# Designing an antibody Fv against a Xenorhabdus HTH araC/xylS-type domain-containing protein

Target sequence: MHEVSNFQSEPFFQIGGNTQFDETVSIAQDYIKQHVDSQITIKDIATYVGVSESTLIRRFKGQVGLSPHKYLLNHRLLTAKQLLADNSLTLLHVAQLVGFKDTYYFSQVFEQHFQLTPTHYRKLVKAKVFHA

Starting Fv, with VH and VL each numbered sequentially: VH: EVKLVESGGGLGQPGGSLRLSCATSGFTFSDYYMNWARQPPGKALEWLGFILSKEAGGTTEYSASVKGRFTISRDNSQGILYLQMNTLRAEDSATYYCARVEDFALDYWGQGTSVTVSS VL: DVLMTQTPLSLPVSLGDQASISCRFSQSDLDDYVNNFAEWYLQKSGQSPKLLIYKLSKRASGVPDRFSGSGSGTDFTLKISRVEAEDLGVYYCFQYYEGQGTFGGGTKLEIK

Computed backbone of the complex, before any changes:
């Protein structure tokens, strides 16, 4: 295990967004994951971790490679995929459960991210369950 | 053939109300999101809002310029889209268009109906 | 605060020229824009707008292949490889982002 001096060198352990080196970013990630179903803002996250919004955005993007907002969005979309397997949930309910205010924006972002609509994804998951 | 026809435009008074209608035909109206936009004389297009299909929740979104004053609704049995415009202002003077939403785009537009709000 | 900047406002051309129209959808100093589904509309004089391009680069039905859309992130471009008389009019870009739709200010494509 190799540690470098605190004074003049960049630690190897911070490369690639390793959350072990920045407690603020690690706590922000956990907060985001716990709140995918709510309308949290960058201000809410920054307040929770005790830094300014600009500080949060710079440190988070520098270590994670994504803005806090985009990180939250990605987790919402992954959760939405799991929920779409439940045919008793409407698209409106899925969108609400993952923190989107409107189904239109949810569907756009879902399709941009996964290259298929939520409805199309639901059909594919349904077809696999039937073993057709 | 997809067809959209706006009506109900005309002269309005400041603080008054108008209701616009968009009669549709040639598609299963209840399956589609629908949109309103407007264009003041000689100016750019302005998005006003939309209403989703029943399957998508039937919810609405509005531009900040009209939120709280305008209401979008739909009659799925008759295939008619509505725009209720309350608390009219001079800046609401425009041609109003309805449009169908397909694949996140406004693929068919009506011919528009003109609204003039006098001072 | 969200801005849609469309340039140029006026684009004089000769028939057969290439034409390029740009839009920039900007949010302040944050790089968290995730929706790049941009659309382009043409409005000819006295007519309703007509869809040309959707989902950034897909041509609507009946739109000739001399029209192409491209872009990434916040920057979007419409290109016309050889302008024809029926292409003249005002072009608008459009995006929907988190509850708000925004049209660009328009670009008038006209003969020199």
């Amino acid at each position: 295990m190799h540690e470098v001096s605190n004074f003049q060198s960049e630690p190897f352990f911070q490369i690639g967004g390793n959350t072990q080196f920045d407690e603020t970013v690690s706590i922000a990630q956990d907060y985001i994951k716990q709140h995918v179903d709510s309308q949290i803002t960058i201000k809410d996250i920054a307040t929770y971790v005790g830094v300014s919004e600009s500080t949060l955005i710079r440190r988070f993007k520098g270590q994670v490679g994504l803005s806090p907002h985009k990180y939250l969005l990605n987790h919402r979309l992954l959760t939405a995929k799991q929920l779409l397997a439940d045919n008793s949930l409407t698209l409106l309910h899925v969108a609400q459960l993952v923190g989107f205010k409107d189904t239109y924006y949810f569907s756009q972002v879902f399709e941009q991210h996964f290259q298929l609509t939520p409805t199309h994804y639901r059909k594919l998951v349904k077809a696999k369950v039937f073993h057709a | 053939e997809v067809k959209l026809v706006e009506s109900g435009g005309g002269l309005g008074q400041p603080g008054g109300s108008l209701r616009l209608s968009c009669a549709t035909s040639g598609f299963t109206f209840s399956d589609y999101y629908m949109n309103w936009a407007r264009q003041p004389p000689g100016k750019a297009l302005e998005w006003l809002g939309f209403i989703l299909s029943k399957e998508a929740g039937g919810t609405t979104e509005y531009s900040a310029s009209v939120k709280g004053r305008f209401t979008i609704s739909r009659d799925n049995s008759q295939g008619i889209l509505y725009l209720q415009m309350n608390t009219l202002r001079a800046e609401d003077s425009a041609t109003y268009y309805c449009a169908r939403v397909e694949d996140f785009a406004l693929d068919y537009w009506g011919q528009g109906t003109s609204v003039t709000v006098s001072s | 605060d969200v801005l849609m900047t469309q340039t140029p406002l006026s684009l004089p051309v000769s028939l057969g020229d290439q034409a390029s129209i740009s839009c920039r959808f900007s949010q302040s100093d944050l790089d968290d824009y995730v929706n790049n589904f941009a659309e382009w509309y043409l409005q000819k004089s006295g007519q309703s707008p007509k869809l040309l391009i959707y989902k950034l680069s897909k041509r609507a039905s009946g739109v000739p292949d001399r029209f192409s859309g491209s872009g990434s992130g916040t920057d979007f471009t419409l290109k016309i490889s050889r302008v024809e008389a029926e292409d003249l009019g005002v072009y608008y870009c459009f995006q929907y982002y988190e509850g708000q739709g925004t049209f660009g200010g328009g670009t008038k494509l006209e003969i020199k």

All structures here are modelled, and every effect on binding is a computational judgment of the predicted interface rather than a measurement.

## Tyrosine in place of VL Phe37, histidine in place of VL Tyr96

In the starting design, the first reference, VL Phe37 in CDR-L1 packs against target Glu111 and Gln112. VL Tyr96 in CDR-L3 hydrogen-bonds to target Asp102 and lies against Tyr104, Tyr105 and Gln108. Modelling tyrosine at 37 together with histidine at 96 suggests poorer binding.

VL Tyr37 hydrogen-bonds to target Glu111 and touches Gln108 and Gln112, but VL His96 retains only the two target tyrosines. VH Phe104 also loses its backbone hydrogen bond to target Tyr104. Losing Asp102 may be the cost, though this variant cannot separate the mutations.

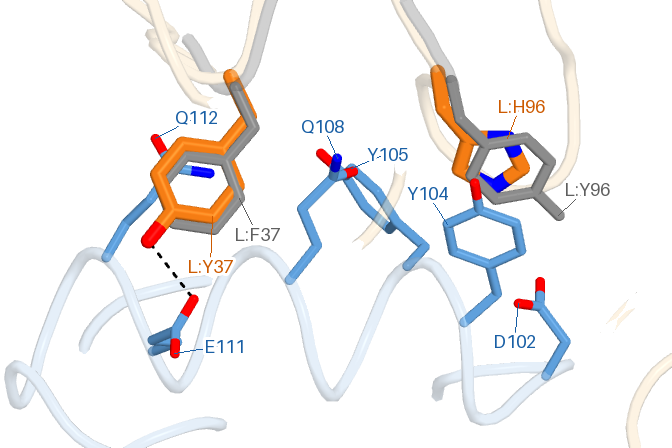
VL Phe37 to tyrosine and Tyr96 to histidine, with old side chains gray, new ones orange, and target residues including Asp102, Tyr104, Tyr105 and Glu111 blue. Each close-up shows one of several predicted models, with close polar atoms joined by dashes; the discussion ignores those that don't recur across predictions.

## Tyrosine in place of VL Asp31

VL Asp31 in CDR-L1 forms a salt bridge with target Lys61. Tyrosine in its place appears to impair predicted binding.

The ring finds no stable contact, and neighboring VL Asp32 takes over the salt bridge. Since Lys61 keeps a partner, the contacts do not fully explain the decline.

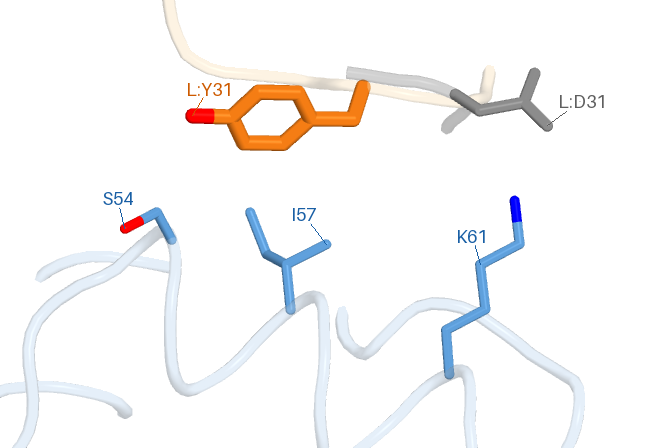
Tyrosine in place of VL Asp31, with target Ser54, Ile57 and Lys61.

## Aspartate in place of VH Ala56

VH Ala56 in CDR-H2 only grazes target Leu92 and Thr103. With aspartate here, predicted affinity goes up, and this variant becomes the reference.

VH Asp56 packs against target Leu91 and hydrogen-bonds to Thr119. Beside it, VH Glu55 now touches target Thr119 and forms a salt bridge with Lys123. VH Phe104 reaches target Thr117, while VL Phe37 leaves Glu111. The carboxylate offers a hydrogen-bond acceptor that alanine lacks, and probably helps seat the loop against this patch.

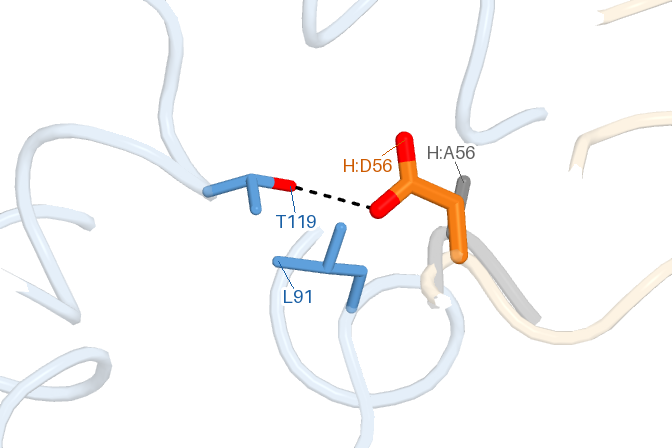
Aspartate in place of VH Ala56, with target Leu91 and Thr119 and the old binder overlaid on the new pose.

## Leucine in place of VH Phe104

VH Phe104 in CDR-H3 spans target Tyr104, Ser107, Gln108, Glu111 and Thr117. With leucine in its place, modelled engagement of the target falls below the reference.

Leucine keeps Tyr104, Ser107 and Gln108 and makes a backbone hydrogen bond to Tyr104, but misses Glu111 and Thr117. VH Glu55 also loses its target contacts. New hydrogen bonds, from VH Tyr33 and Asp56 to target Thr103 and from VL Asp32 to target Ser67, apparently do not compensate. The broad aromatic ring likely covers this helical surface better.

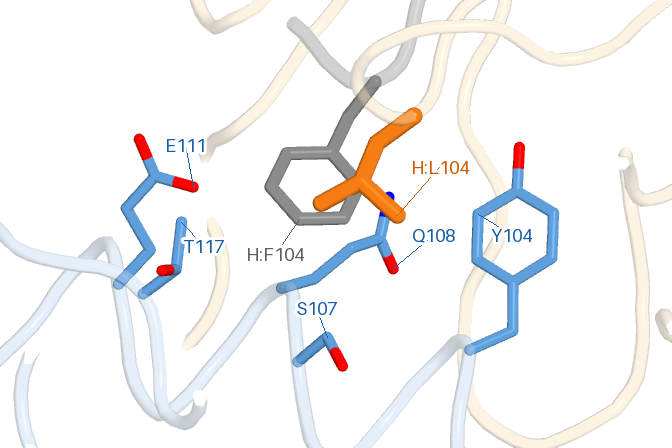
Leucine in place of VH Phe104, with target Tyr104, Ser107, Gln108, Glu111 and Thr117.

## Arginine in place of VL Phe37

VL Phe37 now rests against target Gln108 and Gln112. The predicted outcome for arginine here is roughly a wash, so phenylalanine stays.

Arginine packs against target Gln108, hydrogen-bonds to its backbone and forms a salt bridge with Glu111, but gives up Gln112. The polar gains may simply offset the lost ring packing.

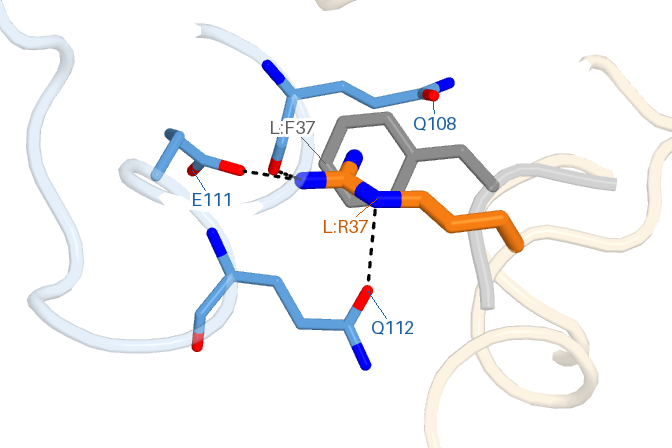
Arginine in place of VL Phe37, with target Gln108, Glu111 and Gln112.

## Asparagine in place of VL Phe37

This mutation puts a small amide where the ring meets target Gln108 and Gln112. Compared with the reference, the variant shows about the same predicted affinity and is not carried forward.

Asparagine still touches Gln108 and hydrogen-bonds to Gln112. Glutamines can both pack and hydrogen-bond, which may explain why such different side chains serve here.

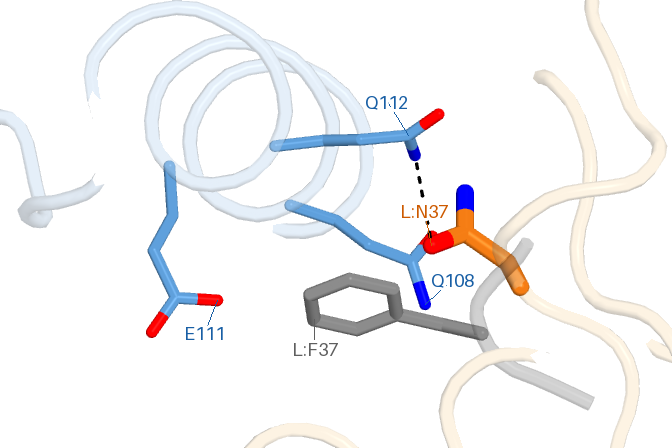
Asparagine in place of VL Phe37, with target Gln108, Glu111 and Gln112.

## Proline in place of VH Asp56

VH Asp56 contacts target Leu91 and hydrogen-bonds to Thr119. Modelling proline here suggests weaker binding.

Proline makes no lasting contact. VH Glu55 loses target Thr119 and Lys123, and VH Leu52 loses target Thr103, although CDR-L1 gains contacts with target Ile57, Ser67 and His69. Proline cannot replace the side-chain hydrogen bond and restricts the backbone, either of which could unseat CDR-H2.

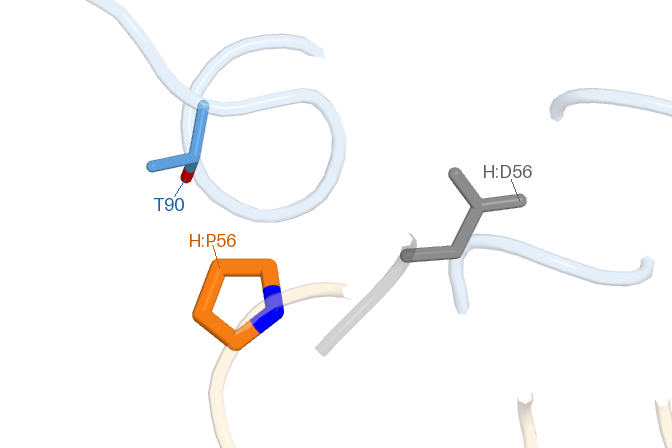
Proline in place of VH Asp56, with target Thr90 and the old binder overlaid on the new pose.

## Histidine in place of VL Tyr96

VL Tyr96 hydrogen-bonds to target Asp102 and packs against it, Tyr104 and Tyr105. Histidine, this time alone, appears to weaken the modelled interaction.

As before, it keeps the target tyrosines and loses Asp102. VH Glu61 also loses contact with that aspartate, easing a like-charge pairing without rescuing the variant. Histidine is probably too short to stand in for the phenolic hydroxyl, which could also account for the earlier double mutant.

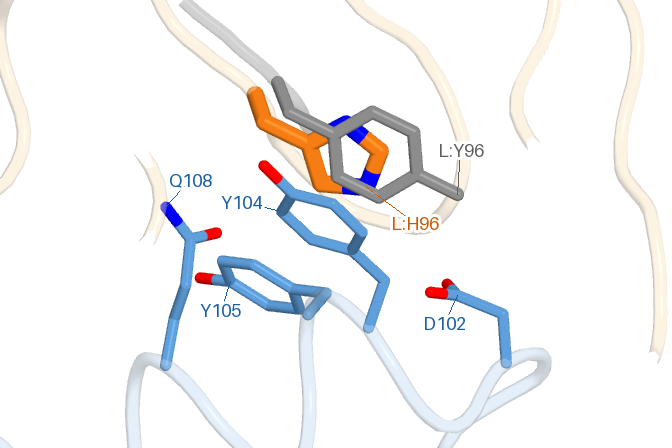
Histidine in place of VL Tyr96, with target Asp102, Tyr104, Tyr105 and Gln108.

## Asparagine in place of VH Glu55, isoleucine in place of VL Tyr97

VH Glu55 touches target Thr119 and pairs with Lys123, while VL Tyr97 in CDR-L3 packs against target Tyr105. With asparagine at 55 and isoleucine at 97, predicted affinity goes down.

Isoleucine still meets Tyr105, but asparagine has no steady partner. VH Leu52, Asp56 and Phe104 lose target Thr103, Leu91 and Thr117, respectively. The missing salt bridge is a plausible cause, though neither mutation is tested alone.

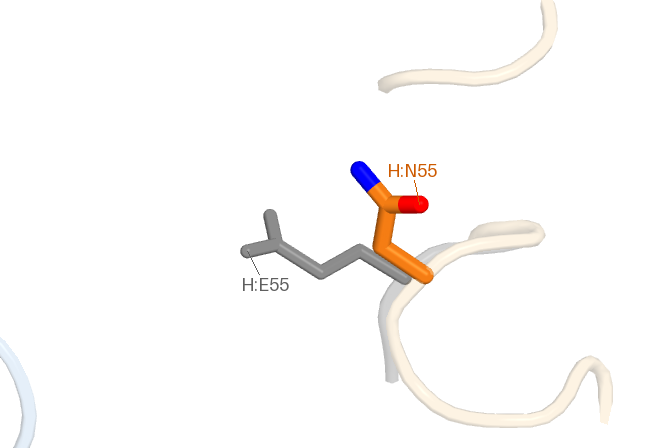
Asparagine in place of VH Glu55, with the old binder overlaid on the new pose and no target residue near enough to draw.

## Arginine in place of VL Gly99

VL Gly99 in CDR-L3 hydrogen-bonds through its backbone to target Asp102. With arginine here, modelled engagement is comparable to the reference, which keeps its glycine.

The backbone bond survives, and arginine packs against target Lys101 and Asp102 without forming a salt bridge. The useful interaction here seems to belong to the main chain.

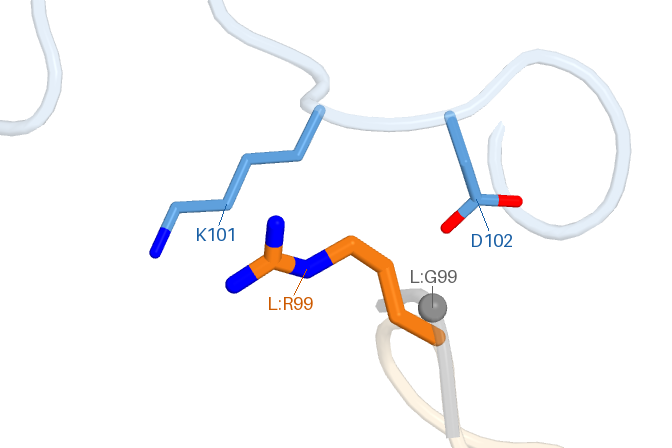
Arginine in place of VL Gly99, with target Lys101 and Asp102.

## Asparagine in place of VH Asp56

This mutation keeps the size of the aspartate that meets target Leu91 and Thr119 but removes its charge. The predicted outcome is a loss against the reference.

Asparagine only brushes Leu91, and the Thr119 hydrogen bond disappears. VH Glu55 again loses target Thr119 and Lys123, and VH Leu52 loses target Thr103. Shape alone seems insufficient: the carboxylate, a stronger acceptor than the amide, is probably what holds this arrangement.

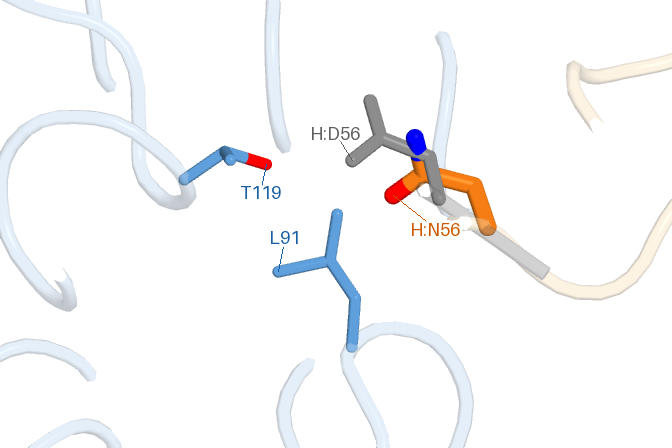
Asparagine in place of VH Asp56, with target Leu91 and Thr119.

## Phenylalanine in place of VH Ala105

VH Ala105 in CDR-H3 makes only glancing contact with target Tyr104. Compared with the reference, the variant carrying phenylalanine shows lower predicted affinity.

The ring finds no consistent target contact, although VL Leu30 gains target His69. Added bulk may disturb the loop, but the contacts leave the cause unclear.

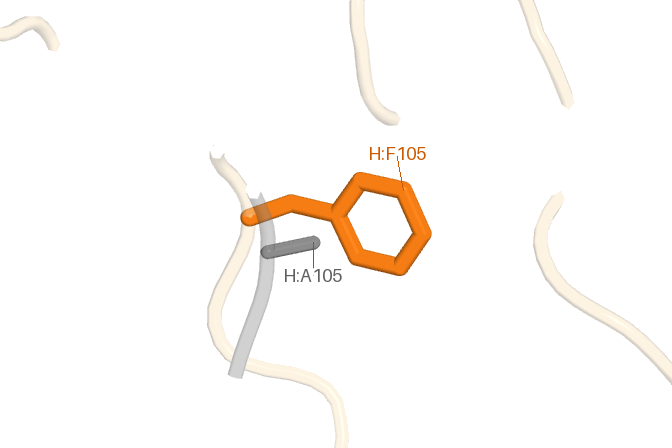
Phenylalanine in place of VH Ala105, with no target residue near enough to draw.

## Isoleucine in place of VH Phe50, serine in place of VH Asp56

VH Phe50 in CDR-H2 packs against target Tyr104, and VH Asp56 engages target Leu91 and Thr119. Modelling isoleucine at 50 with serine at 56 suggests poorer binding.

Isoleucine keeps Tyr104, while serine merely skims target Leu92. VH Glu55 loses its target contacts and VH Phe104 loses target Thr117. This resembles the other replacements of Asp56, so serine is the likelier cause, but isoleucine's effect is not isolated.

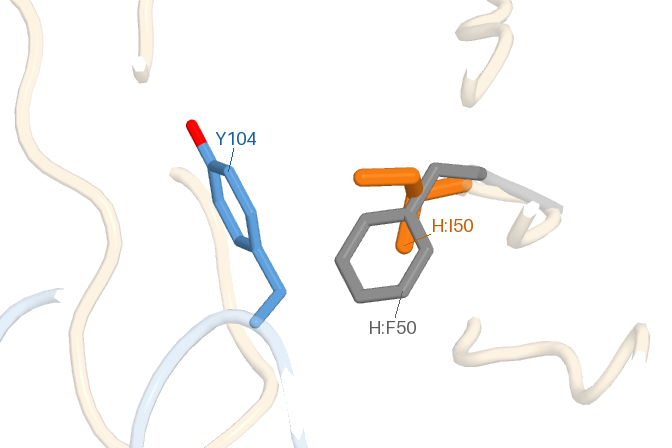
Isoleucine in place of VH Phe50, with target Tyr104 and the old binder overlaid on the new pose.

## Leucine in place of VH Phe50, glutamate in place of VL Asn35

VH Phe50 lies against target Tyr104, whereas VL Asn35 in CDR-L1 has no stable target contact. Leucine at 50 with glutamate at 35 appears to improve predicted binding, and the variant becomes the reference.

Leucine preserves the Tyr104 packing, and glutamate lightly touches target Lys70, Tyr105 and Gln112. A better fit at 50 or attraction toward Lys70 might contribute, but these small contact changes do not explain the gain, and neither mutation can take sole credit.

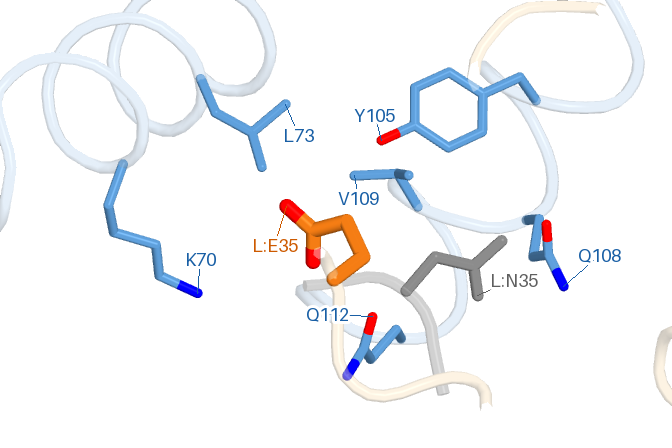
Glutamate in place of VL Asn35, with nearby target residues including Lys70, Tyr105, Gln108 and Gln112.

## The resulting design

The best design carries VH Leu50, VH Asp56 and VL Glu35. It is predicted to bind far better than the start, with moderate confidence in the modelled interface.

Final sequence: VH: EVKLVESGGGLGQPGGSLRLSCATSGFTFSDYYMNWARQPPGKALEWLGLILSKEDGGTTEYSASVKGRFTISRDNSQGILYLQMNTLRAEDSATYYCARVEDFALDYWGQGTSVTVSS VL: DVLMTQTPLSLPVSLGDQASISCRFSQSDLDDYVENFAEWYLQKSGQSPKLLIYKLSKRASGVPDRFSGSGSGTDFTLKISRVEAEDLGVYYCFQYYEGQGTFGGGTKLEIK

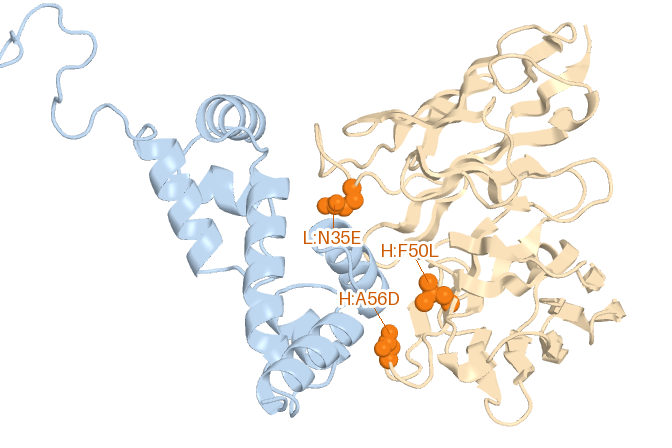
The final complex, with the target pale blue, the binder pale orange and side chains that differ from the start shown as orange spheres.

## What this target wants from a binder

The predictions favor hydrophobic packing around target Tyr104, supplied by VH Tyr33, Leu50, Leu52, Val101 and Phe104. VH 104 does better with an aromatic ring, which extends to target Glu111 and Thr117, while VH 50 can be aliphatic. Tyrosine is preferred at VL 96, where it hydrogen-bonds to target Asp102 and joins VL Tyr97 against target Tyr105.

Around this core, the models favor acidic side chains. VH Asp56 engages target Thr119, VH Glu55 pairs with target Lys123, and VL Asp32 and Glu98 pair with target Lys61 and Lys101. VL Lys55 supplies the opposite charge for target Glu111. VL 37 accepts arginine or asparagine, and VL 99 arginine, without predicted benefit.

The predictions argue against removing the carboxylate at VH 56, shrinking VH Phe104 or VL Tyr96, and putting large rings at VH 105 or VL 31, where they find no steady partner on the target.